# Nanobody mutations at the surface of a BLUF domain-containing protein

Target, a BLUF domain-containing protein from Gammaproteobacteria: MSVGNVRVIYCSTVTSSLKKDNFIELVRASVINNKNLNITGILLFNGRYFFQVLEGDNGVVNKLLDKINGDDRHAEIDILSRRAIDSRLFPKWSMELIDANNDFFKETYGGEFNPYLFTDQQSLECATNAKAWRMRRLQEAS

Starting nanobody: EVQLVESGGGLVQAGGSLRLSCVASGIIVVLRFMAWYRQPPGNERDWVATIFSRYLFYADSVKGRFTVSRDNAKNTLYLQMNSLEPEDTATYYCWDVQETIWGQGTLVTVSS

Modelled complex:
């Protein structure tokens, strides 16, 4: 029985367990795992905070969140939004990594990017803004 | 249809310098989590350096001697190698960490 798709948005804080060598593996493992699980989304990172969007089957996403919650390279996980969806915001991206320390994010959110302050709607706006920014950058480079 | 083409390898004396290039198509280098790896003769590939946005990471064995950079207009990743040692002899590969694609590599031979 199919259980509709969900979009979950969470943020978290990097711990001292995140090192240069295991950050590479974190990114690689996430891309591979998300592709295999038909999960799509983005990961924003500013050196201090993670902001992640996960789209996929509700049961699959819940199981992935359990694994994410157990990873000691980040802590203080806060679910910002959880919504049933009928279409994906990121259908072509298993996990698109974006540096949130760029001028666009600084101008858009004024000062420090702090996702813990987002409401549900603001977290969705952040995801939408990140997509629009990345798509524009892709168009400019083509 | 991602392609990564490394070049700039060759024979160089110990203490010398060499700049490797990786020209990419199918991806936009400045937007990607990119890395340099090397494979010494008869050994496995070893991580050398990584660049993502403003973040630069280097293996301890090359720190202070190698520098990663990008040219956005040419969609090209560079590895500047200074103070080369015979132990740096290897085939060097660039790699997009979010893809499974490796380039053909470029051979660097450092003679004593």
């Amino acid at each position: 029985m199919s259980v509709g798709n969900v979009r979950v948005i969470y943020c978290s804080t990097v711990t001292s367990s995140l090192k240069k060598d295991n950050f590479i593996e974190l990114v690689r493992a996430s891309v591979i795992n998300n592709k295999n699980l038909n999960i799509t989304g983005i990961l924003l990172f500013n050196g201090r905070y993670f902001f992640q969007v996960l789209e996929g089957d509700n049961g699959v996403v819940n199981k992935l969140l359990d694994k994410i919650n157990g990873d000691d390279r980040h802590a203080e996980i806060d679910i910002l939004s959880r919504r049933a969806i009928d279409s994906r915001l990121f259908p072509k991206w298993s996990m698109e990594l974006i540096d949130a320390n760029n001028d666009f994010f600084k101008e858009t959110y004024g000062g420090e990017f702090n996702p813990y302050l987002f409401t549900d709607q603001q977290s969705l706006e952040c995801a939408t803004n990140a997509k629009a920014w990345r798509m524009r950058r892709l168009q400019e480079a083509s | 249809e991602v392609q990564l083409v490394e070049s700039g390898g060759g024979l160089v004396q110990a203490g010398g310098s060499l700049r490797l290039s990786c020209v990419a198509s199918g991806i936009i280098v400045v937007l990607r989590f990119m890395a340099w790896y090397r494979q010494p003769p008869g050994n496995e590939r070893d991580w050398v350096a990584t660049i993502f946005s403003r973040y630069l990471f280097y293996a301890d064995s090359v720190k202070g001697r190698f520098t990663v950079s990008r040219d956005n207009a040419k969609n090209t990743l560079y590895l500047q190698m200074n103070s080369l040692e015979p132990e740096d002899t290897a085939t060097y590969y660039c790699w997009d960490v979010q893809e499974t694609i490796w380039g053909q590599g470029t051979l660097v031979t450092v003679s004593s």

The target site comprised a helix bearing Phe23, Ile24 and Val27, a strand carrying Leu97, Ile98 and Asp99, a loop at Asn46 and Gly47, and a helical patch from Arg134 to Ala141. The nanobody's CDR1 met that patch, CDR2 covered the strand and loop, and all three CDRs reached the Ile24 helix.

Structures were generated by modelling, and effects on binding were predicted from them rather than measured. All mutations were in the nanobody, and numbering is sequential along each chain.

## 1. Position 55

Arginine in place of Tyr55 was predicted to be strongly deleterious. The CDR2 tyrosine had hydrogen-bonded to the backbone of target Asn46. The mutant could not be placed reliably on the target, so the cause remained unclear, and the starting design stayed the parent.

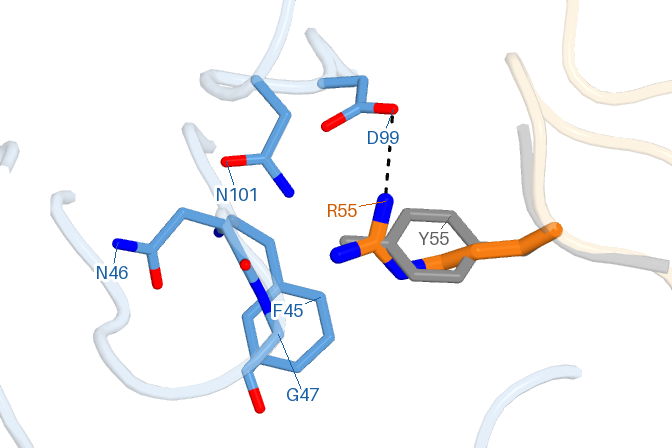
Arginine (orange) in place of Tyr55 (gray), with target residues including Asn46, Gly47 and Asp99 (blue). In every panel, a dashed line is a polar contact in that particular model; the discussion ignores those that don't recur across predictions.

## 2. Positions 31, 52 and 55

Isoleucine in place of Leu31, glycine in place of Phe52 and serine in place of Tyr55 were expected to reduce affinity sharply. In the parent, Leu31 lay against target Arg134, Arg137 and Leu138, and Phe52 covered target Leu97 to Asp99. No dependable complex emerged. Glycine may have left the strand uncovered, although its effect was not isolated.

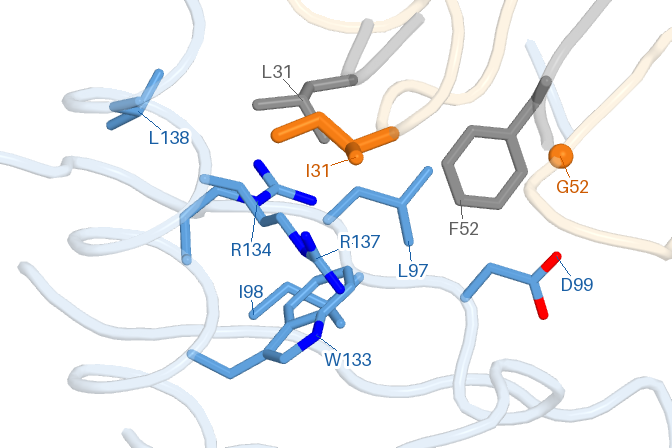
Isoleucine in place of Leu31 and glycine in place of Phe52, with target Leu97, Ile98 and Leu138.

## 3. Positions 50, 52 and 95

For leucine in place of Thr50, valine in place of Phe52 and leucine in place of Trp95, the predicted effect was strongly negative. The original residues had contacted the target's Ile24, strand and Arg28, respectively. The new binding mode was uncertain, but removing two aromatic rings plausibly cost packing surface.

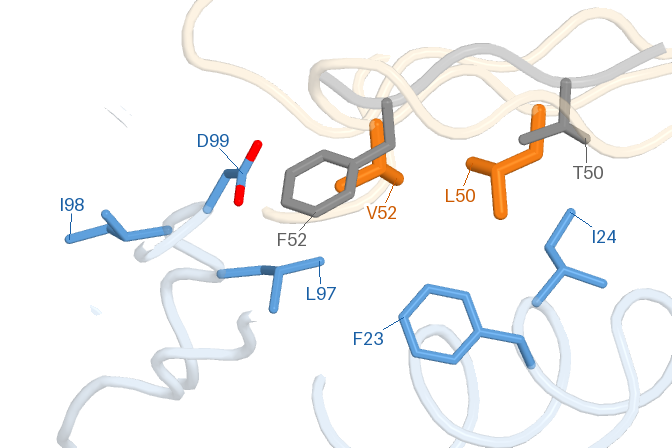
Valine in place of Phe52 and leucine in place of Thr50, with target Ile24 and Leu97.

## 4. Positions 30, 52 and 97

Glutamate in place of Val30, tryptophan in place of Phe52 and alanine in place of Val97 were expected to enhance affinity greatly, and this design became the parent.

In CDR1, Glu30 formed a salt bridge with target Arg137, which valine had only grazed. The larger ring of Trp52 kept the strand contacts and also reached target Phe23 and Phe45. In CDR3, Ala97 gave up valine's packing against target Ile24, Val27 and Arg28. Elsewhere, nanobody Trp95 gained contact with target Ile24, while nanobody Arg32 lost its salt bridge to target Glu96. Charge pairing and broader aromatic packing probably outweighed the losses, though no mutation was tested alone.

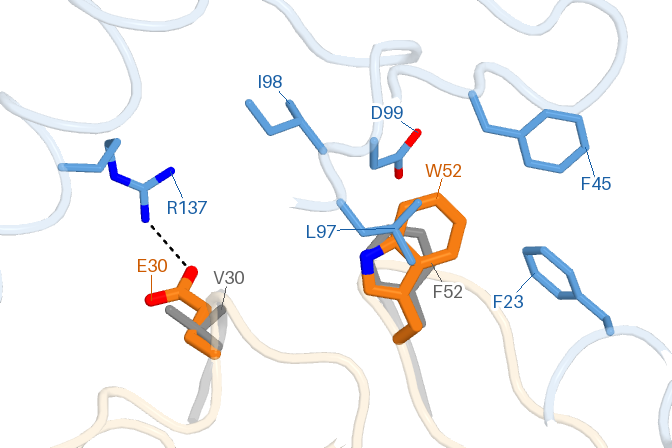
Tryptophan in place of Phe52 and glutamate in place of Val30, with target Phe23, Phe45 and Arg137.

## 5. Positions 30, 31 and 57

Phenylalanine in place of Glu30, methionine in place of Leu31 and valine in place of Phe57 were predicted to be highly deleterious. The mutations removed the charge paired with target Arg137, reshaped its neighbouring leucine and took away a ring lying on target Lys20 and Phe23. Any of these could have contributed, and the new contacts could not be established.

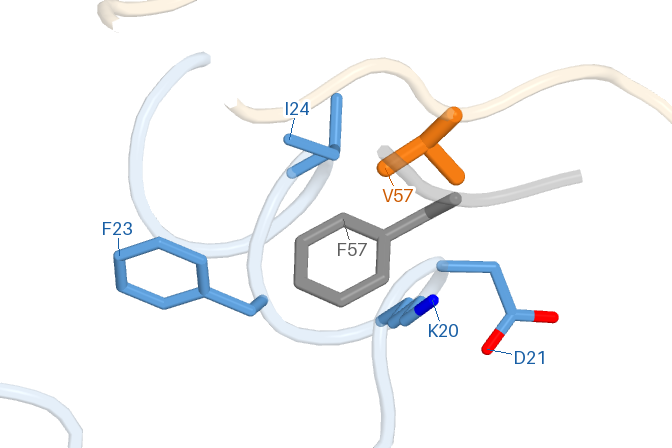
Valine in place of Phe57, with target Lys20 and Phe23.

## 6. Positions 31, 33 and 58

With isoleucine in place of Leu31, tyrosine in place of Phe33 and arginine in place of Tyr58, the predicted effect was strongly negative. Tyr58 had scarcely met the target, whereas Phe33 sat among target Phe23, Ile24, Val27 and Leu97. A hydroxyl may suit that nonpolar cluster poorly, but there was no trustworthy model to check this against.

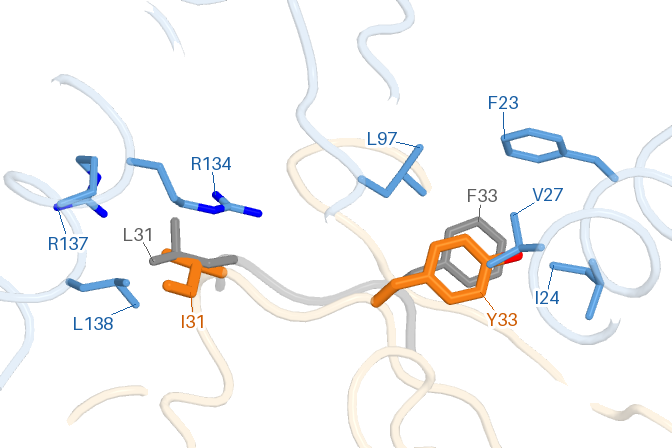
Tyrosine in place of Phe33 and isoleucine in place of Leu31, with target Val27, Leu97 and Leu138.

## 7. Positions 28, 55 and 57

Threonine in place of Ile28, phenylalanine in place of Tyr55 and leucine in place of Phe57 were expected to reduce affinity. Thr28 kept target Ala141 but lost Leu138. Phe55, lacking a hydroxyl, rested on target Gly47 without the parent's hydrogen bond to that backbone. Leu57 kept target Lys20 but lost Phe23. These small losses may have added up.

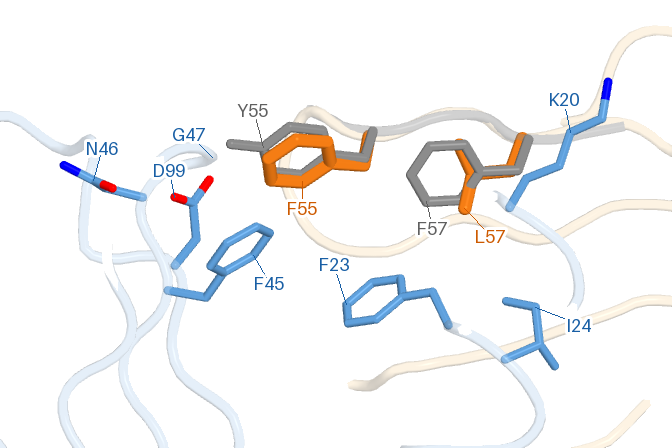
Phenylalanine in place of Tyr55 and leucine in place of Phe57, with target Lys20, Phe23 and Gly47.

## 8. Positions 53, 54 and 58

Threonine in place of Ser53, glycine in place of Arg54 and histidine in place of Tyr58 were predicted to be deleterious. Thr53 preserved the hydrogen bond to target Asp99, and His58 gained a backbone hydrogen bond with target Lys20. Gly54, however, lost arginine's salt bridge to Asp99 and its contact with target Asn101. That loss, or greater loop flexibility, may have dominated.

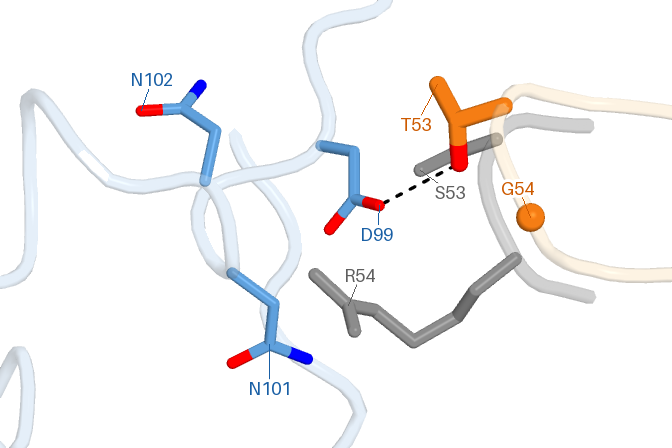
Threonine in place of Ser53 and glycine in place of Arg54, with target Asp99 and Asn101.

## 9. Positions 28, 31 and 53

Proline in place of Ile28, valine in place of Leu31 and arginine in place of Ser53 had a strongly negative predicted effect. The mutant's placement was unresolved. Shortening two side chains that had met target Leu138 may have weakened packing, and arginine may have been too bulky where serine bonded to target Asp99.

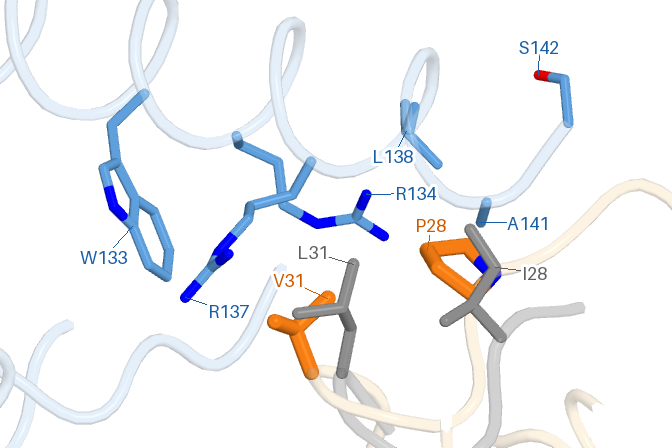
Valine in place of Leu31 and proline in place of Ile28, with target Arg137, Leu138 and Ala141.

## 10. Positions 52, 54 and 55

Isoleucine in place of Trp52, threonine in place of Arg54 and glutamine in place of Tyr55 were expected to reduce affinity severely. CDR2 lost its large ring on the target strand, its charged partner for target Asp99 and the tyrosine bonded to target Gly47. No convincing complex was obtained, and these effects could not be separated.

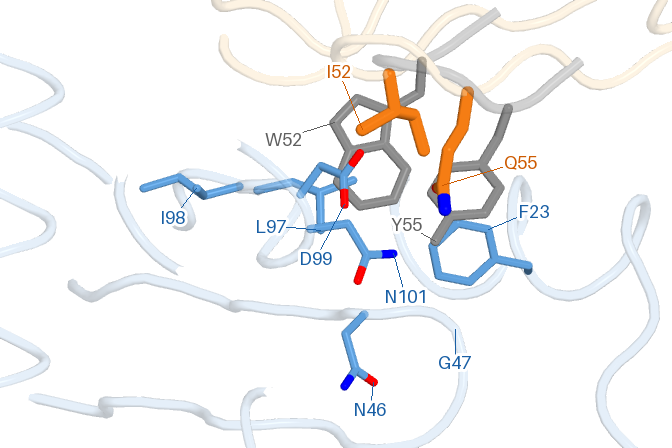
Isoleucine in place of Trp52 and glutamine in place of Tyr55, with target Gly47, Leu97 and Asp99.

## 11. Positions 31, 33 and 54

Arginine in place of Leu31, tyrosine in place of Phe33 and isoleucine in place of Arg54 were predicted to be strongly deleterious. Without a reliable structure, possible causes included repulsion between Arg31 and target Arg134 and Arg137, a hydroxyl in the nonpolar cluster, and loss of the salt bridge to target Asp99.

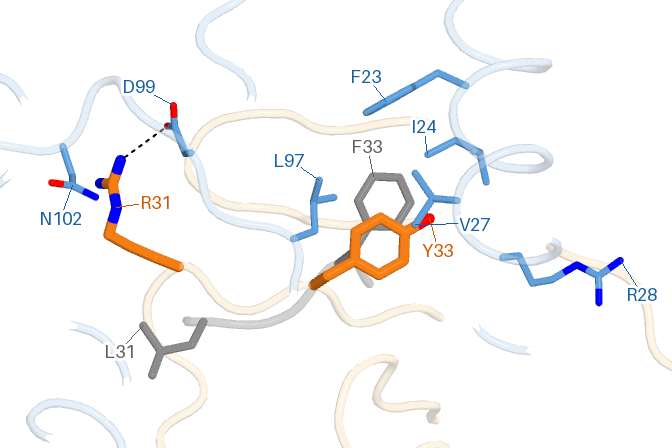
Tyrosine in place of Phe33 and arginine in place of Leu31, with target Phe23, Val27 and Leu97.

## 12. Positions 32, 55 and 100

Asparagine in place of Arg32, arginine in place of Tyr55 and isoleucine in place of Thr100 were predicted to be beneficial, and this design replaced the round 4 parent.

Asn32 hydrogen-bonded to target Arg134, whereas Arg32 had lacked a stable partner. Arg55 exchanged the bond to target Gly47 for a salt bridge with Asp99. Ile100 kept target Val31 and Ile32, suitable neighbours for a nonpolar side chain, and added Lys35. Nanobody Phe33 lost contact with target Phe23. Arg55 alone had been strongly disfavored in round 1, so its effect may have depended on the surrounding mutations, or been offset by them.

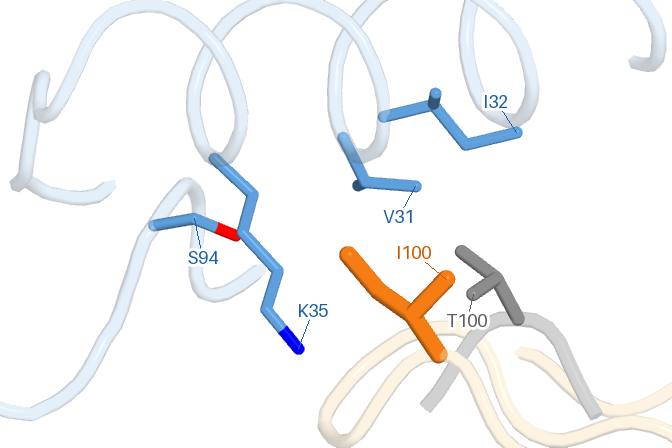
Isoleucine in place of Thr100, with target Val31, Ile32 and Lys35.

## 13. Position 28

Valine in place of Ile28 was expected to enhance affinity and was carried forward. The shorter CDR1 side chain still lay against target Leu138 and Ala141 but no longer met Arg137. The contacts did not explain the gain.

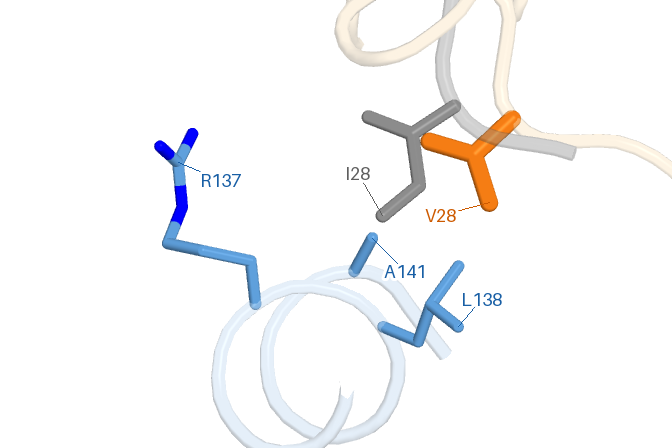
Valine in place of Ile28, with target Arg137, Leu138 and Ala141.

## 14. Positions 54, 55 and 95

For tyrosine in place of each of Arg54, Arg55 and Trp95, the predicted effect was negative. Position 54 only brushed the target before and after. Tyr55 bonded to the backbone of target Gly47 instead of Asn46 and lacked the salt bridge to Asp99. Tyr95 gained a hydrogen bond to target Arg28 but lost Val31. Removing two positive charges near Asp99 plausibly contributed.

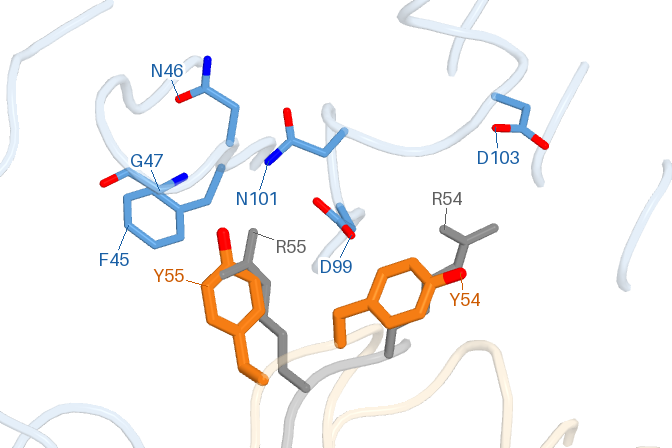
Tyrosine in place of Arg54 and Arg55, with target Asn46, Gly47 and Asp99.

## 15. Positions 50, 57 and 59

Tryptophan in place of Thr50, methionine in place of Phe57 and glycine in place of Ala59 were predicted to be neutral, and the parent was retained. Trp50 kept target Ile24, added Lys20 and Phe23, and hydrogen-bonded to the Lys20 backbone. Met57 shifted from target Phe23 and Ile24 to Lys20 and Asp21, while position 59 made no lasting contact. Gains and losses may have cancelled.

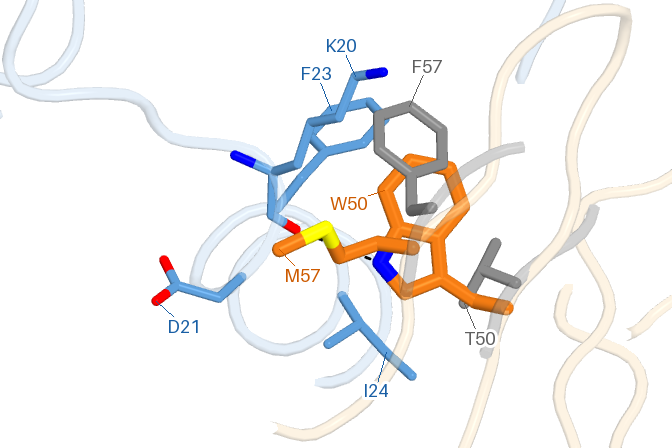
Methionine in place of Phe57 and tryptophan in place of Thr50, with target Lys20, Phe23 and Ile24.

## Final design and target preferences

The best design came from round 13 and included the mutations of rounds 4 and 12. Together, they were expected to enhance affinity greatly over the start.

Final nanobody: EVQLVESGGGLVQAGGSLRLSCVASGIVVELNFMAWYRQPPGNERDWVATIWSRRLFYADSVKGRFTVSRDNAKNTLYLQMNSLEPEDTATYYCWDAQEIIWGQGTLVTVSS

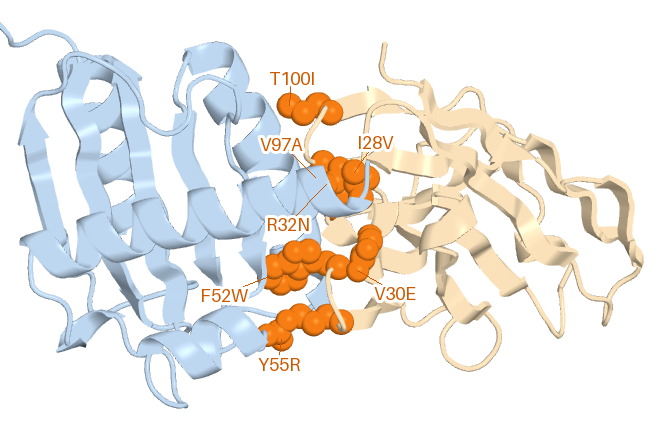
The final complex, with the target pale blue, the nanobody pale orange and mutated side chains as orange spheres.

The predictions favored a nonpolar centre bordered by matched polar groups, although most evidence came from combined mutations. At the centre, they favored tryptophan at 52 against the target's strand, Phe23 and Phe45, with phenylalanines at 33 and 57, tryptophan at 95 and isoleucine at 100 along its Ile24 helix. Near target Leu138, they favored valine at 28 and leucine at 31. The preferred polar partners were glutamate at 30 for target Arg137, asparagine at 32 for target Arg134, and a small hydroxyl side chain at 53 with arginine at 54 or 55 for target Asp99.

The predictions disfavored combinations that shrank residue 52, replaced Leu31, added a hydroxyl to Phe33 or removed positive charge near target Asp99. Arginine at 55 was favored only alongside other mutations.